# Minibinder mutants against the molybdopterin synthase sulfur carrier subunit

The target is the molybdopterin synthase sulfur carrier subunit.

Target sequence: MHIKIKYFGQIAEITQLEEETLEFSKSLISELLEVLYSKYNSLKNIDFKIAQNQELVSIETELTGNEIALLPPFSGG

Starting binder: DPVTELDIVELLVKIAVKFLKANRDRFGNLEKLFEEFVELSYRGANEFFKASGEDRKLSKKERKRLRKLLREIFDWFVDALRQ

A model of the two together, with the target as the first chain:
């Protein structure tokens, strides 16, 4: 399936993208993060929250839509 | 400092969801709605500091940084709540 990822604030500075679409065959957000960490090693060094369907979700949550957002700490980091 | 910046972001998302769902009939004037969301968010953050035992409020610099993040959150949730 194709998953759109929105990168907010300083996360977009790390990825150099405001958004990205990845082909992804697994079902868990934690598994998608492993792909993102391989692609953007610096992302492992910051904490962020994940939103799906207008809710903050855990990394153990299943992907249920075609879009998630990564939200950085307020003060950066 | 016991207050984490991620706890503030979580608060802001909860404020955005509640505020925008309650004001869906006002999406015709998003500029005014955004300013109300910003002021609500500043008050929420200051109350969060107080509840966490911190004797401080958002500085002018912090408000400017927070406003940028609030714009991204607001726009994303407004788009999601439109049909």
């Amino acid at each position: 399936m194709h998953i759109k990822i929105k990168y907010f604030g300083q996360i977009a500075e790390i990825t150099q993208l405001e958004e990205e679409t990845l082909e992804f065959s697994k079902s868990l957000i934690s598994e998608l993060l492993e792909v993102l960490y391989s692609k953007y090693n610096s992302l492992k060094n910051i904490d962020f929250k994940i939103a799906q369907n207008q809710e903050l979700v855990s990394i153990e949550t299943e992907l249920t839509g075609n879009e998630i957002a990564l939200l950085p700490p307020f003060s950066g980091g | 400092d016991p207050v984490t910046e991620l706890d503030i972001v979580e608060l802001l998302v909860k404020i955005a969801v509640k505020f925008l769902k309650a004001n869906r009939d006002r999406f015709g004037n998003l500029e005014k709605l955004f300013e109300e969301f910003v002021e609500l968010s500043y008050r929420g953050a200051n109350e969060f500091f107080k509840a966490s035992g911190e004797d401080r409020k958002l500085s002018k610099k912090e408000r400017k940084r927070l406003r940028k993040l609030l714009r991204e959150i607001f726009d994303w949730f407004v788009d999601a709540l439109r049909q």

Every structure and outcome here reflects how a prediction model sees the interface, and none comes from an experiment.

## Leucine in place of Glu5

With leucine in place of Glu5 in binder helix 1, the mutant scores far below the starting design, which is the first baseline. Glu5 lies against the target's loop residues Pro73, Phe74 and Ser75. The mutant cannot be placed on the target with confidence, so there are no new contacts to interpret.

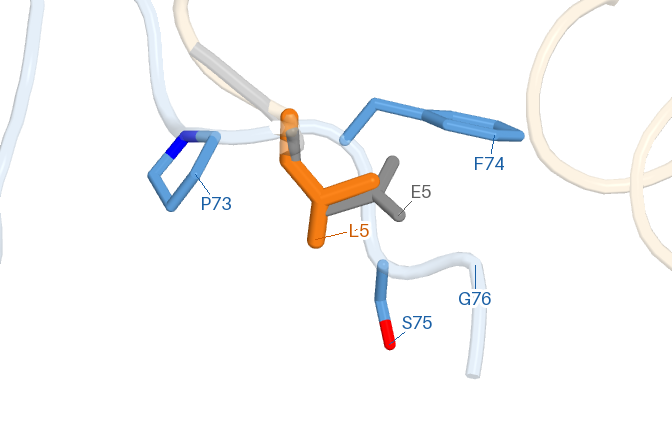
Leucine (orange) in place of Glu5 (gray), with target Pro73, Phe74, Ser75 and Gly76 (blue). Here and below, any dashes link polar atoms that lie close in one sampled model; the text follows the consensus of the predictions, so the two can differ.

## Phenylalanine in place of Glu10

Predicted affinity falls sharply with phenylalanine in place of Glu10, also in helix 1. The glutamate touches target Leu56, which might seem a natural partner for an aromatic ring, but the mutant has no reliable binding geometry.

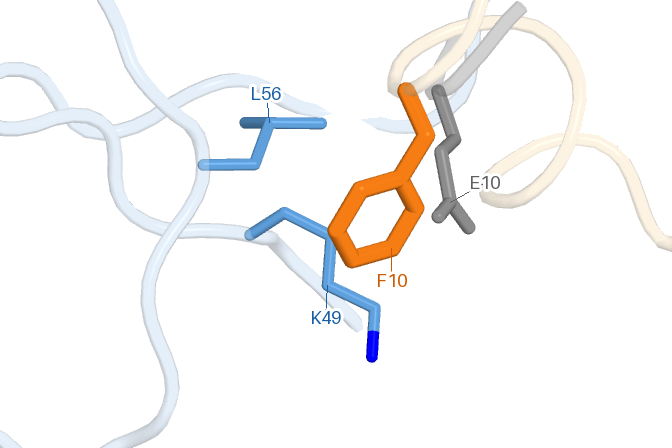
Phenylalanine in place of Glu10, with target Lys49 and Leu56.

## Isoleucine in place of Glu5

Isoleucine in place of Glu5 scores far below the baseline. As with leucine, the binder's placement becomes uncertain, suggesting that a hydrophobic side chain cannot stand in for glutamate along target Pro73 to Ser75.

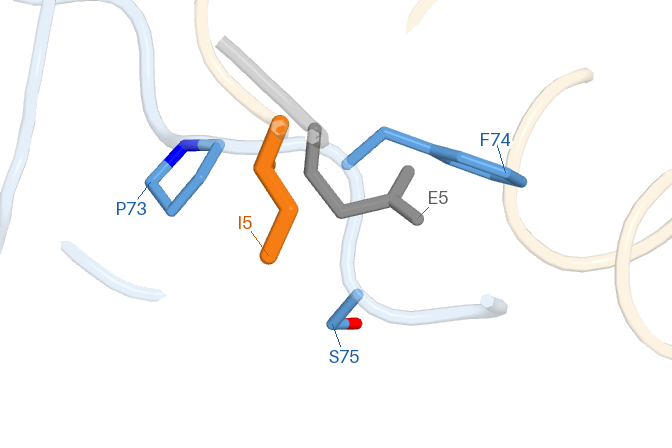
Isoleucine in place of Glu5, with target Pro73, Phe74 and Ser75.

## Isoleucine in place of Phe77

With isoleucine in place of Phe77 in helix 3, predicted affinity rises greatly, and this mutant becomes the baseline. Both side chains rest against target Gln54, and the gains appear in helix 1. Binder Glu5 now hydrogen-bonds to the backbone of target Phe74, binder Leu6 reaches target Pro72, and binder Asp7 forms a salt bridge with target Lys49. Removing the bulky ring may let the whole binder settle more favorably.

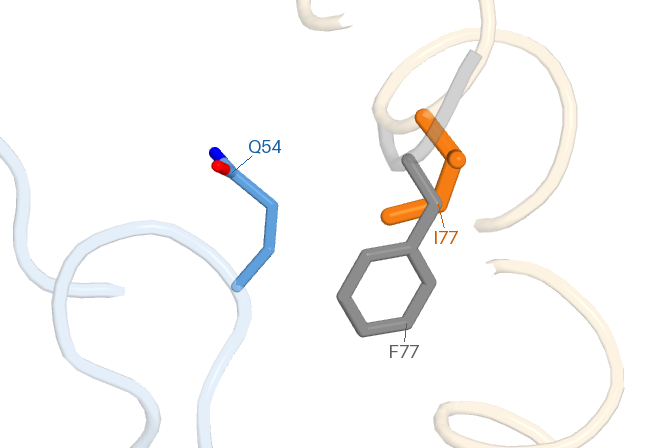
Isoleucine in place of Phe77, with target Gln54.

## Serine in place of Ile77

Serine in place of Ile77 scores about level with the baseline, so isoleucine stays. A hydrogen bond to target Gln54 replaces the packing there, while binder Asp7 loses its salt bridge and binder Leu58 leaves target Phe74. The position appears to accept either polar or nonpolar side chains smaller than phenylalanine.

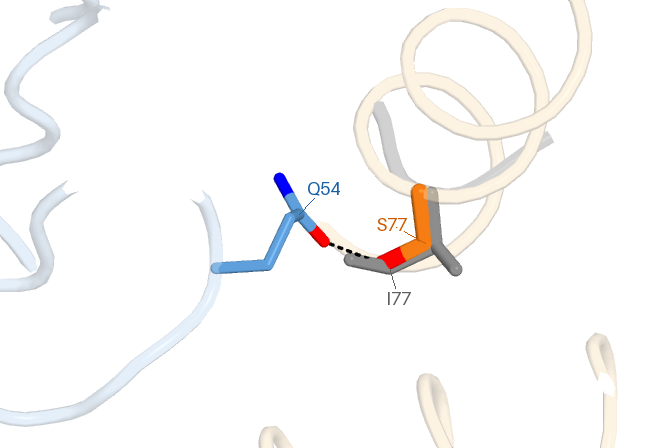
Serine in place of Ile77, with target Gln54.

## Aspartate in place of Glu5

Aspartate in place of Glu5 brings a large fall in predicted affinity. In the baseline, Glu5 hydrogen-bonds to the target's Phe74 and Ser75 backbone and to the Ser75 side chain. Aspartate keeps the Ser75 bonds but misses the Phe74 backbone, and the binder also loses the Asp7 salt bridge and Leu6's contact with target Pro72. Since the charge is unchanged, the shorter reach is the likely cause.

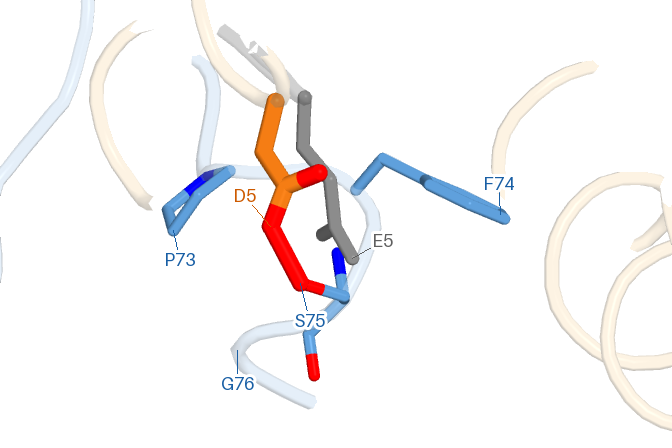
Aspartate in place of Glu5, with target Pro73, Phe74, Ser75 and Gly76.

## Tyrosine in place of Glu5

The mutant with tyrosine in place of Glu5 scores far below the baseline. The ring still lies along target Pro73 to Ser75 but makes none of glutamate's hydrogen bonds. Binder Arg65 and Leu69 also part from target Ser75 and Phe8, respectively. Covering this loop is apparently not enough.

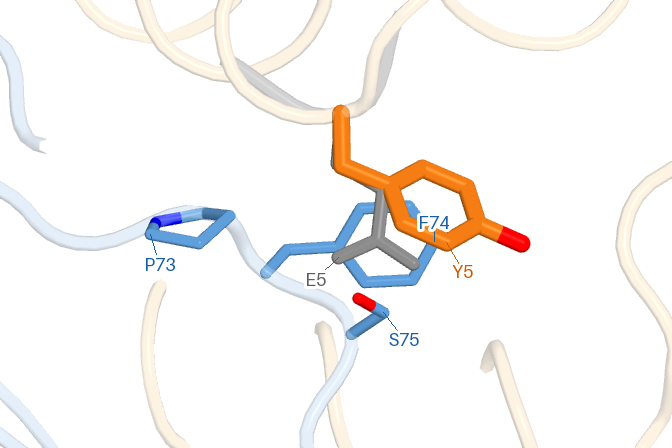
Tyrosine in place of Glu5, with target Pro73, Phe74 and Ser75.

## Isoleucine in place of Glu5, with Ile77 present

On the current baseline, isoleucine in place of Glu5 again makes predicted affinity fall steeply. Its side chain cannot hydrogen-bond to the target loop, and no dependable complex emerges even with binder Ile77.

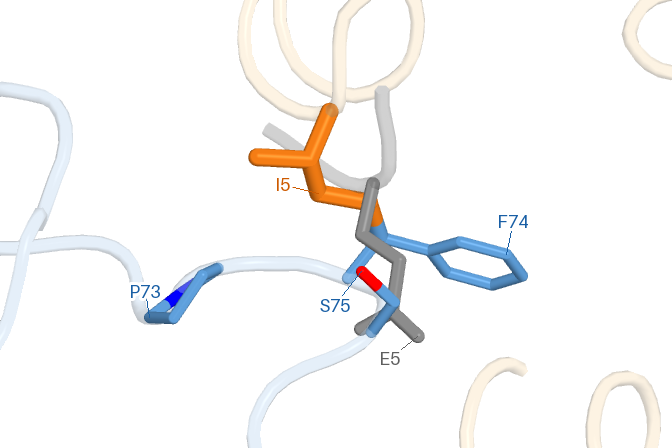
Isoleucine in place of Glu5, beside target Pro73, Phe74 and Ser75.

## Phenylalanine in place of Glu10, with Ile77 present

Phenylalanine in place of Glu10 scores far below this baseline too. The ring keeps the contact with target Leu56 but cannot replace glutamate's salt bridge to target Lys49, a plausible source of the drop. Binder Val13 and Ile73 also lose touch with target Leu56 and Phe8, respectively.

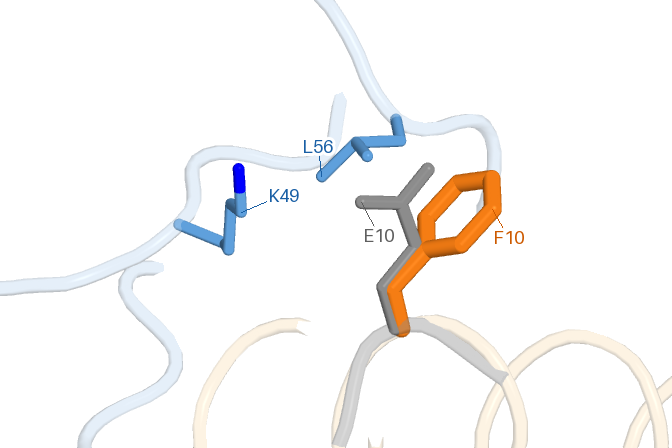
Phenylalanine in place of Glu10, beside target Lys49 and Leu56.

## Arginine in place of Glu5

Predicted affinity falls a long way with arginine in place of Glu5. Arginine finds no lasting hold on the target, and binder Asp7 loses its salt bridge. A long, positive hydrogen-bond donor seems ill suited to a site where glutamate acts as an acceptor.

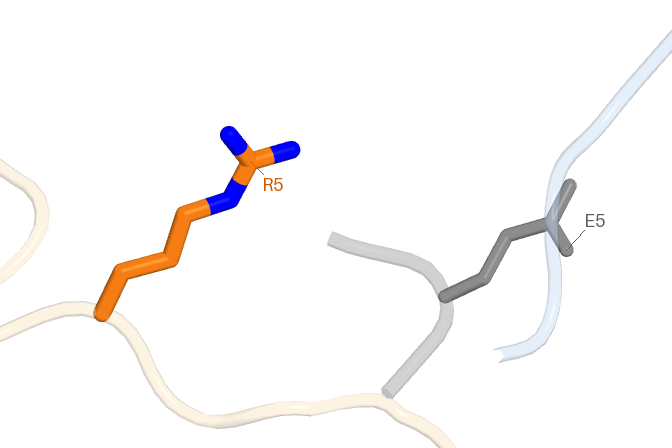
Arginine in place of Glu5, with the old binder overlaid on the new pose and no target residue near enough to draw.

## Tyrosine in place of Leu6

Tyrosine in place of Leu6, in helix 1, scores far below the baseline. Leucine nestles among target Asp47, Phe48, Lys49, Pro72 and Pro73, whereas tyrosine makes no stable contact. The neighboring binder Glu5 also loses its hydrogen bonds. The ring may fit this niche poorly and displace that end of the helix.

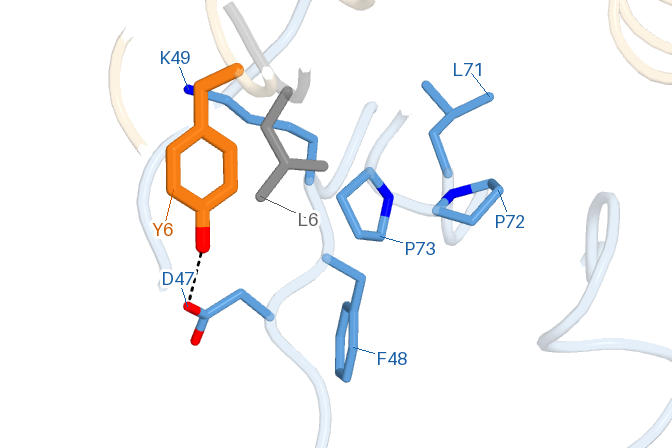
Tyrosine in place of Leu6, with target Asp47 to Lys49 and Leu71 to Pro73.

## Tyrosine in place of Glu10 and methionine in place of Leu69

With tyrosine in place of Glu10 and methionine in place of Leu69, predicted affinity falls heavily. Tyrosine touches target Leu56 but gives up the salt bridge to target Lys49. In helix 3, methionine meets target Pro72 and Phe74, where leucine met target Phe8. The effects cannot be separated, although the lost bridge echoes the phenylalanine mutant at position 10.

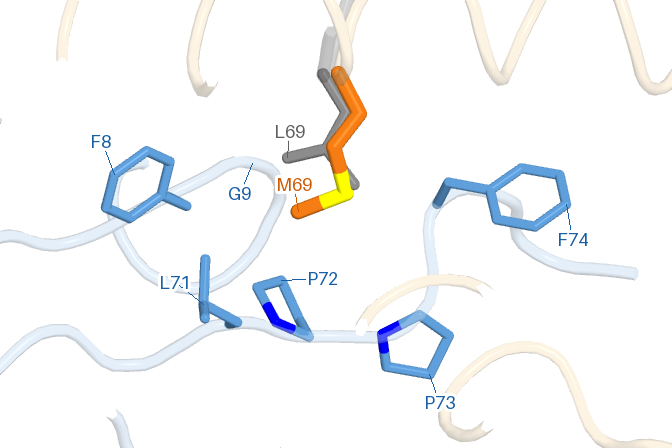
Methionine in place of Leu69, with target Phe8, Gly9 and Leu71 to Phe74.

## Leucine in place of Glu10

Leucine in place of Glu10 scores far below the baseline. It touches both Lys49 and Leu56 of the target, but the salt bridges from binder positions 7 and 10 to that lysine are gone. Nonpolar contact appears to be a poor substitute for charge pairing here.

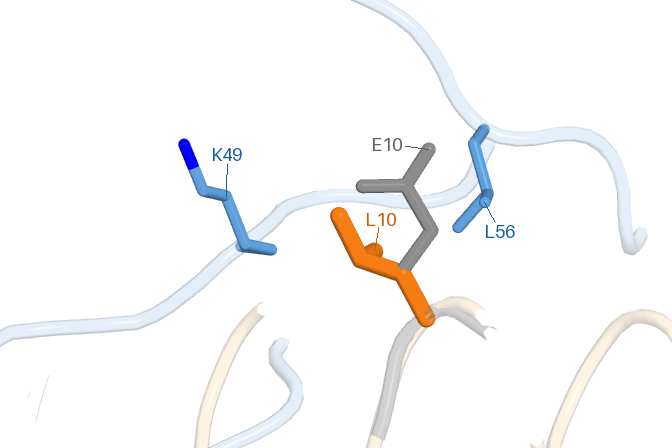
Leucine in place of Glu10, with target Lys49 and Leu56.

## Methionine in place of Leu6

A steep fall in predicted affinity follows from methionine in place of Leu6. Although hydrophobic, methionine does not stay in leucine's niche, and binder Glu5 comes away from target Pro73 and Phe74. Together with the tyrosine result, this suggests a preference for leucine's compact, branched shape.

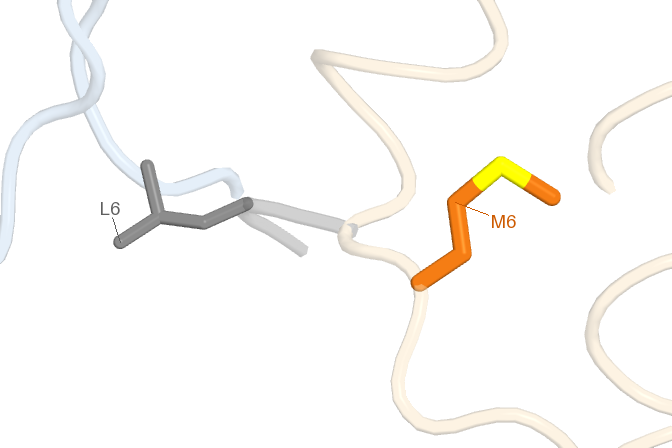
Methionine in place of Leu6, with the old binder overlaid on the new pose and no target residue near enough to draw.

## Alanine in place of Glu5

With alanine in place of Glu5, the mutant scores far below the baseline. Alanine touches target Pro73 and Phe74, and its backbone hydrogen-bonds to that of Phe74, but the Ser75 interactions disappear. The backbone bond apparently cannot make up for the missing carboxylate.

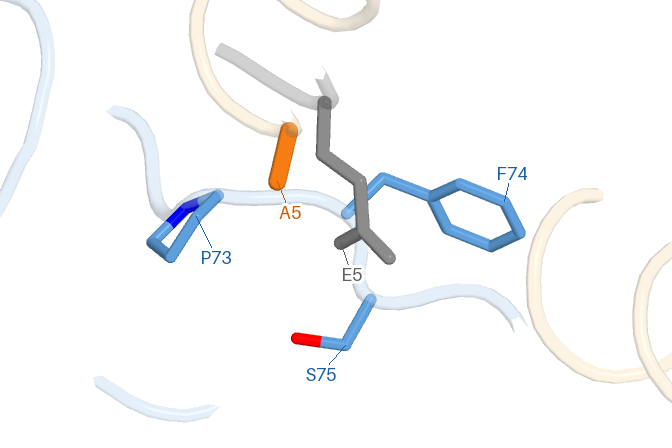
Alanine in place of Glu5, with target Pro73, Phe74 and Ser75.

## Valine in place of Ile15 and alanine in place of Lys50

Predicted affinity rises with valine in place of Ile15 in helix 1 and alanine in place of Lys50 in helix 2, and both mutations join the baseline. Neither position has a persistent target contact before or after. The contacts do not explain the gain, and neither mutation can be credited alone.

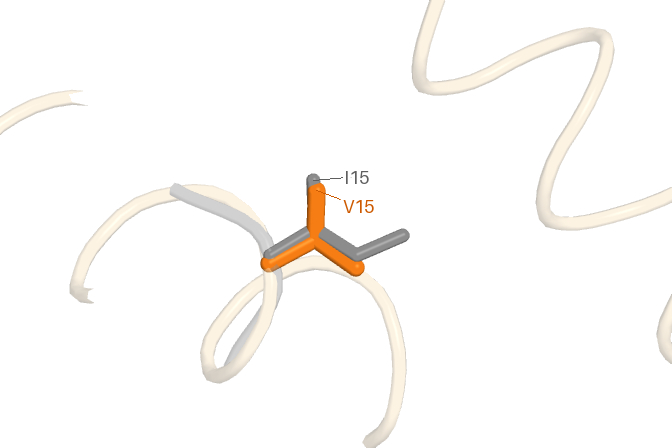
Valine in place of Ile15, with no target residue near enough to draw.

## Alanine in place of Leu12

Alanine in place of Leu12, in helix 1, scores above the new baseline and is carried forward. Neither residue consistently touches the target. A smaller side chain might adjust how the binder's helices fit together, but the contacts offer no explanation.

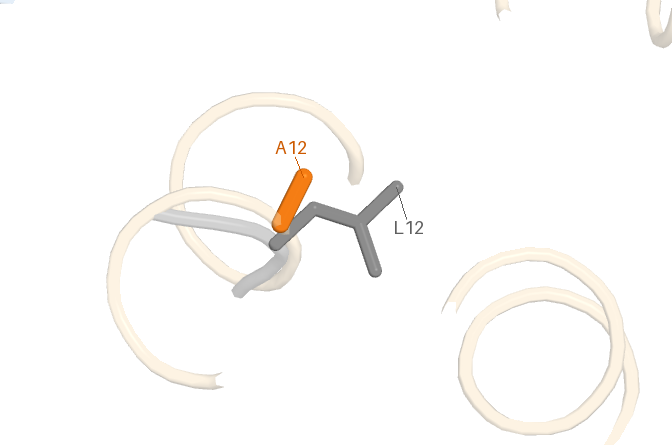
Alanine in place of Leu12, with no target residue near enough to draw.

## Asparagine in place of Arg65

Predicted affinity is essentially unchanged with asparagine in place of Arg65 in helix 3, and the baseline keeps arginine. Asparagine retains the contact with target Phe74 but loses those with target Ser75, including a hydrogen bond to its backbone. Binder Val9 meanwhile reaches target Phe74, so the lost bond may be either dispensable or compensated.

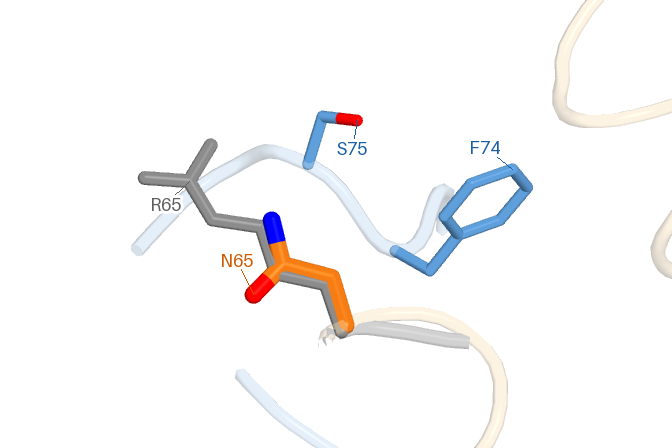
Asparagine in place of Arg65, with target Phe74 and Ser75.

## Glutamate in place of Trp76

Glutamate in place of Trp76, in helix 3, scores far below the baseline. Tryptophan spreads over the target's strand residues Lys6, Phe8, Ala51, Ala69 and Leu71, touches its Gln54 and hydrogen-bonds to its Glu67. Glutamate lies against only target Lys6 and Phe8. It gains a salt bridge to the lysine but sits near the like-charged target Glu67, and lost packing and repulsion probably outweigh that gain.

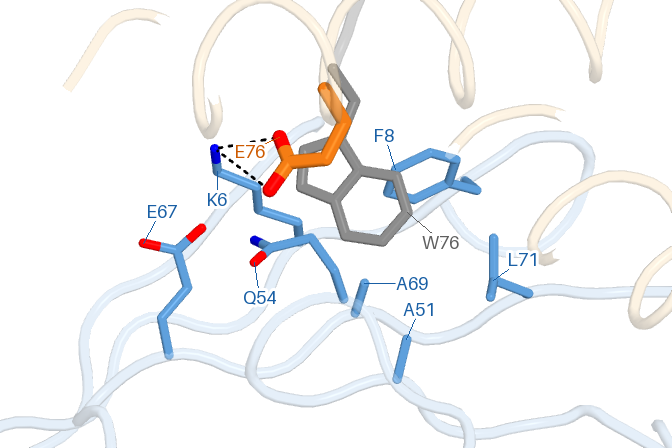
Glutamate in place of Trp76, with target Lys6, Phe8, Ala51, Gln54, Glu67, Ala69 and Leu71.

## The resulting design

The best design has alanine in place of Leu12, valine in place of Ile15, alanine in place of Lys50 and isoleucine in place of Phe77. It scores far above the start, and its interface is predicted with confidence.

Final binder: DPVTELDIVELAVKVAVKFLKANRDRFGNLEKLFEEFVELSYRGANEFFAASGEDRKLSKKERKRLRKLLREIFDWIVDALRQ

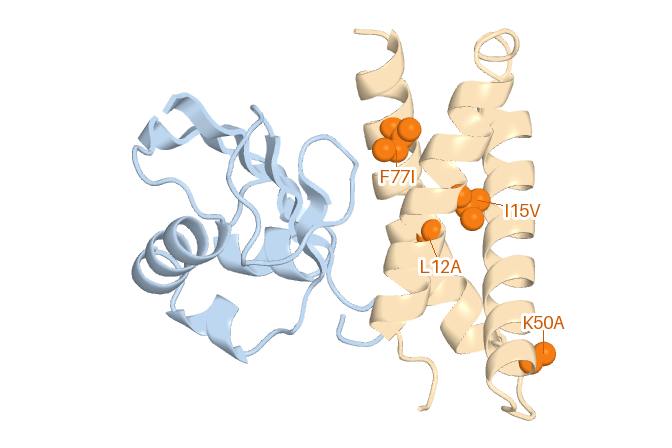
The final complex, with the target pale blue, the binder pale orange and side chains that differ from the start as orange spheres.

## What the predictions favor

Binder helices 1 and 3 carry the interface. In helix 1, the predictions favor glutamate at position 5 to hydrogen-bond with target Phe74 and Ser75, leucine at 6 to fit between the target's loops, and glutamate at 10 to pair with target Lys49. In helix 3, they favor tryptophan at 76 across the target's strands and a side chain smaller than phenylalanine at 77, where isoleucine and serine do about equally well. Position 65 accepts arginine or asparagine.

Binder Ile8, Val9, Val13, Leu66, Leu69 and Ile73 add nonpolar contact around target Phe8, Leu56, Leu71 and Phe74, though none is tested alone. Outside the contact surface, alanine at 12 is favored, as is valine at 15 together with alanine at 50.

The predictions argue against shortening Glu5 or removing its carboxylate, trading Glu10 for a hydrophobic residue, and placing tyrosine or methionine at 6 or glutamate at 76.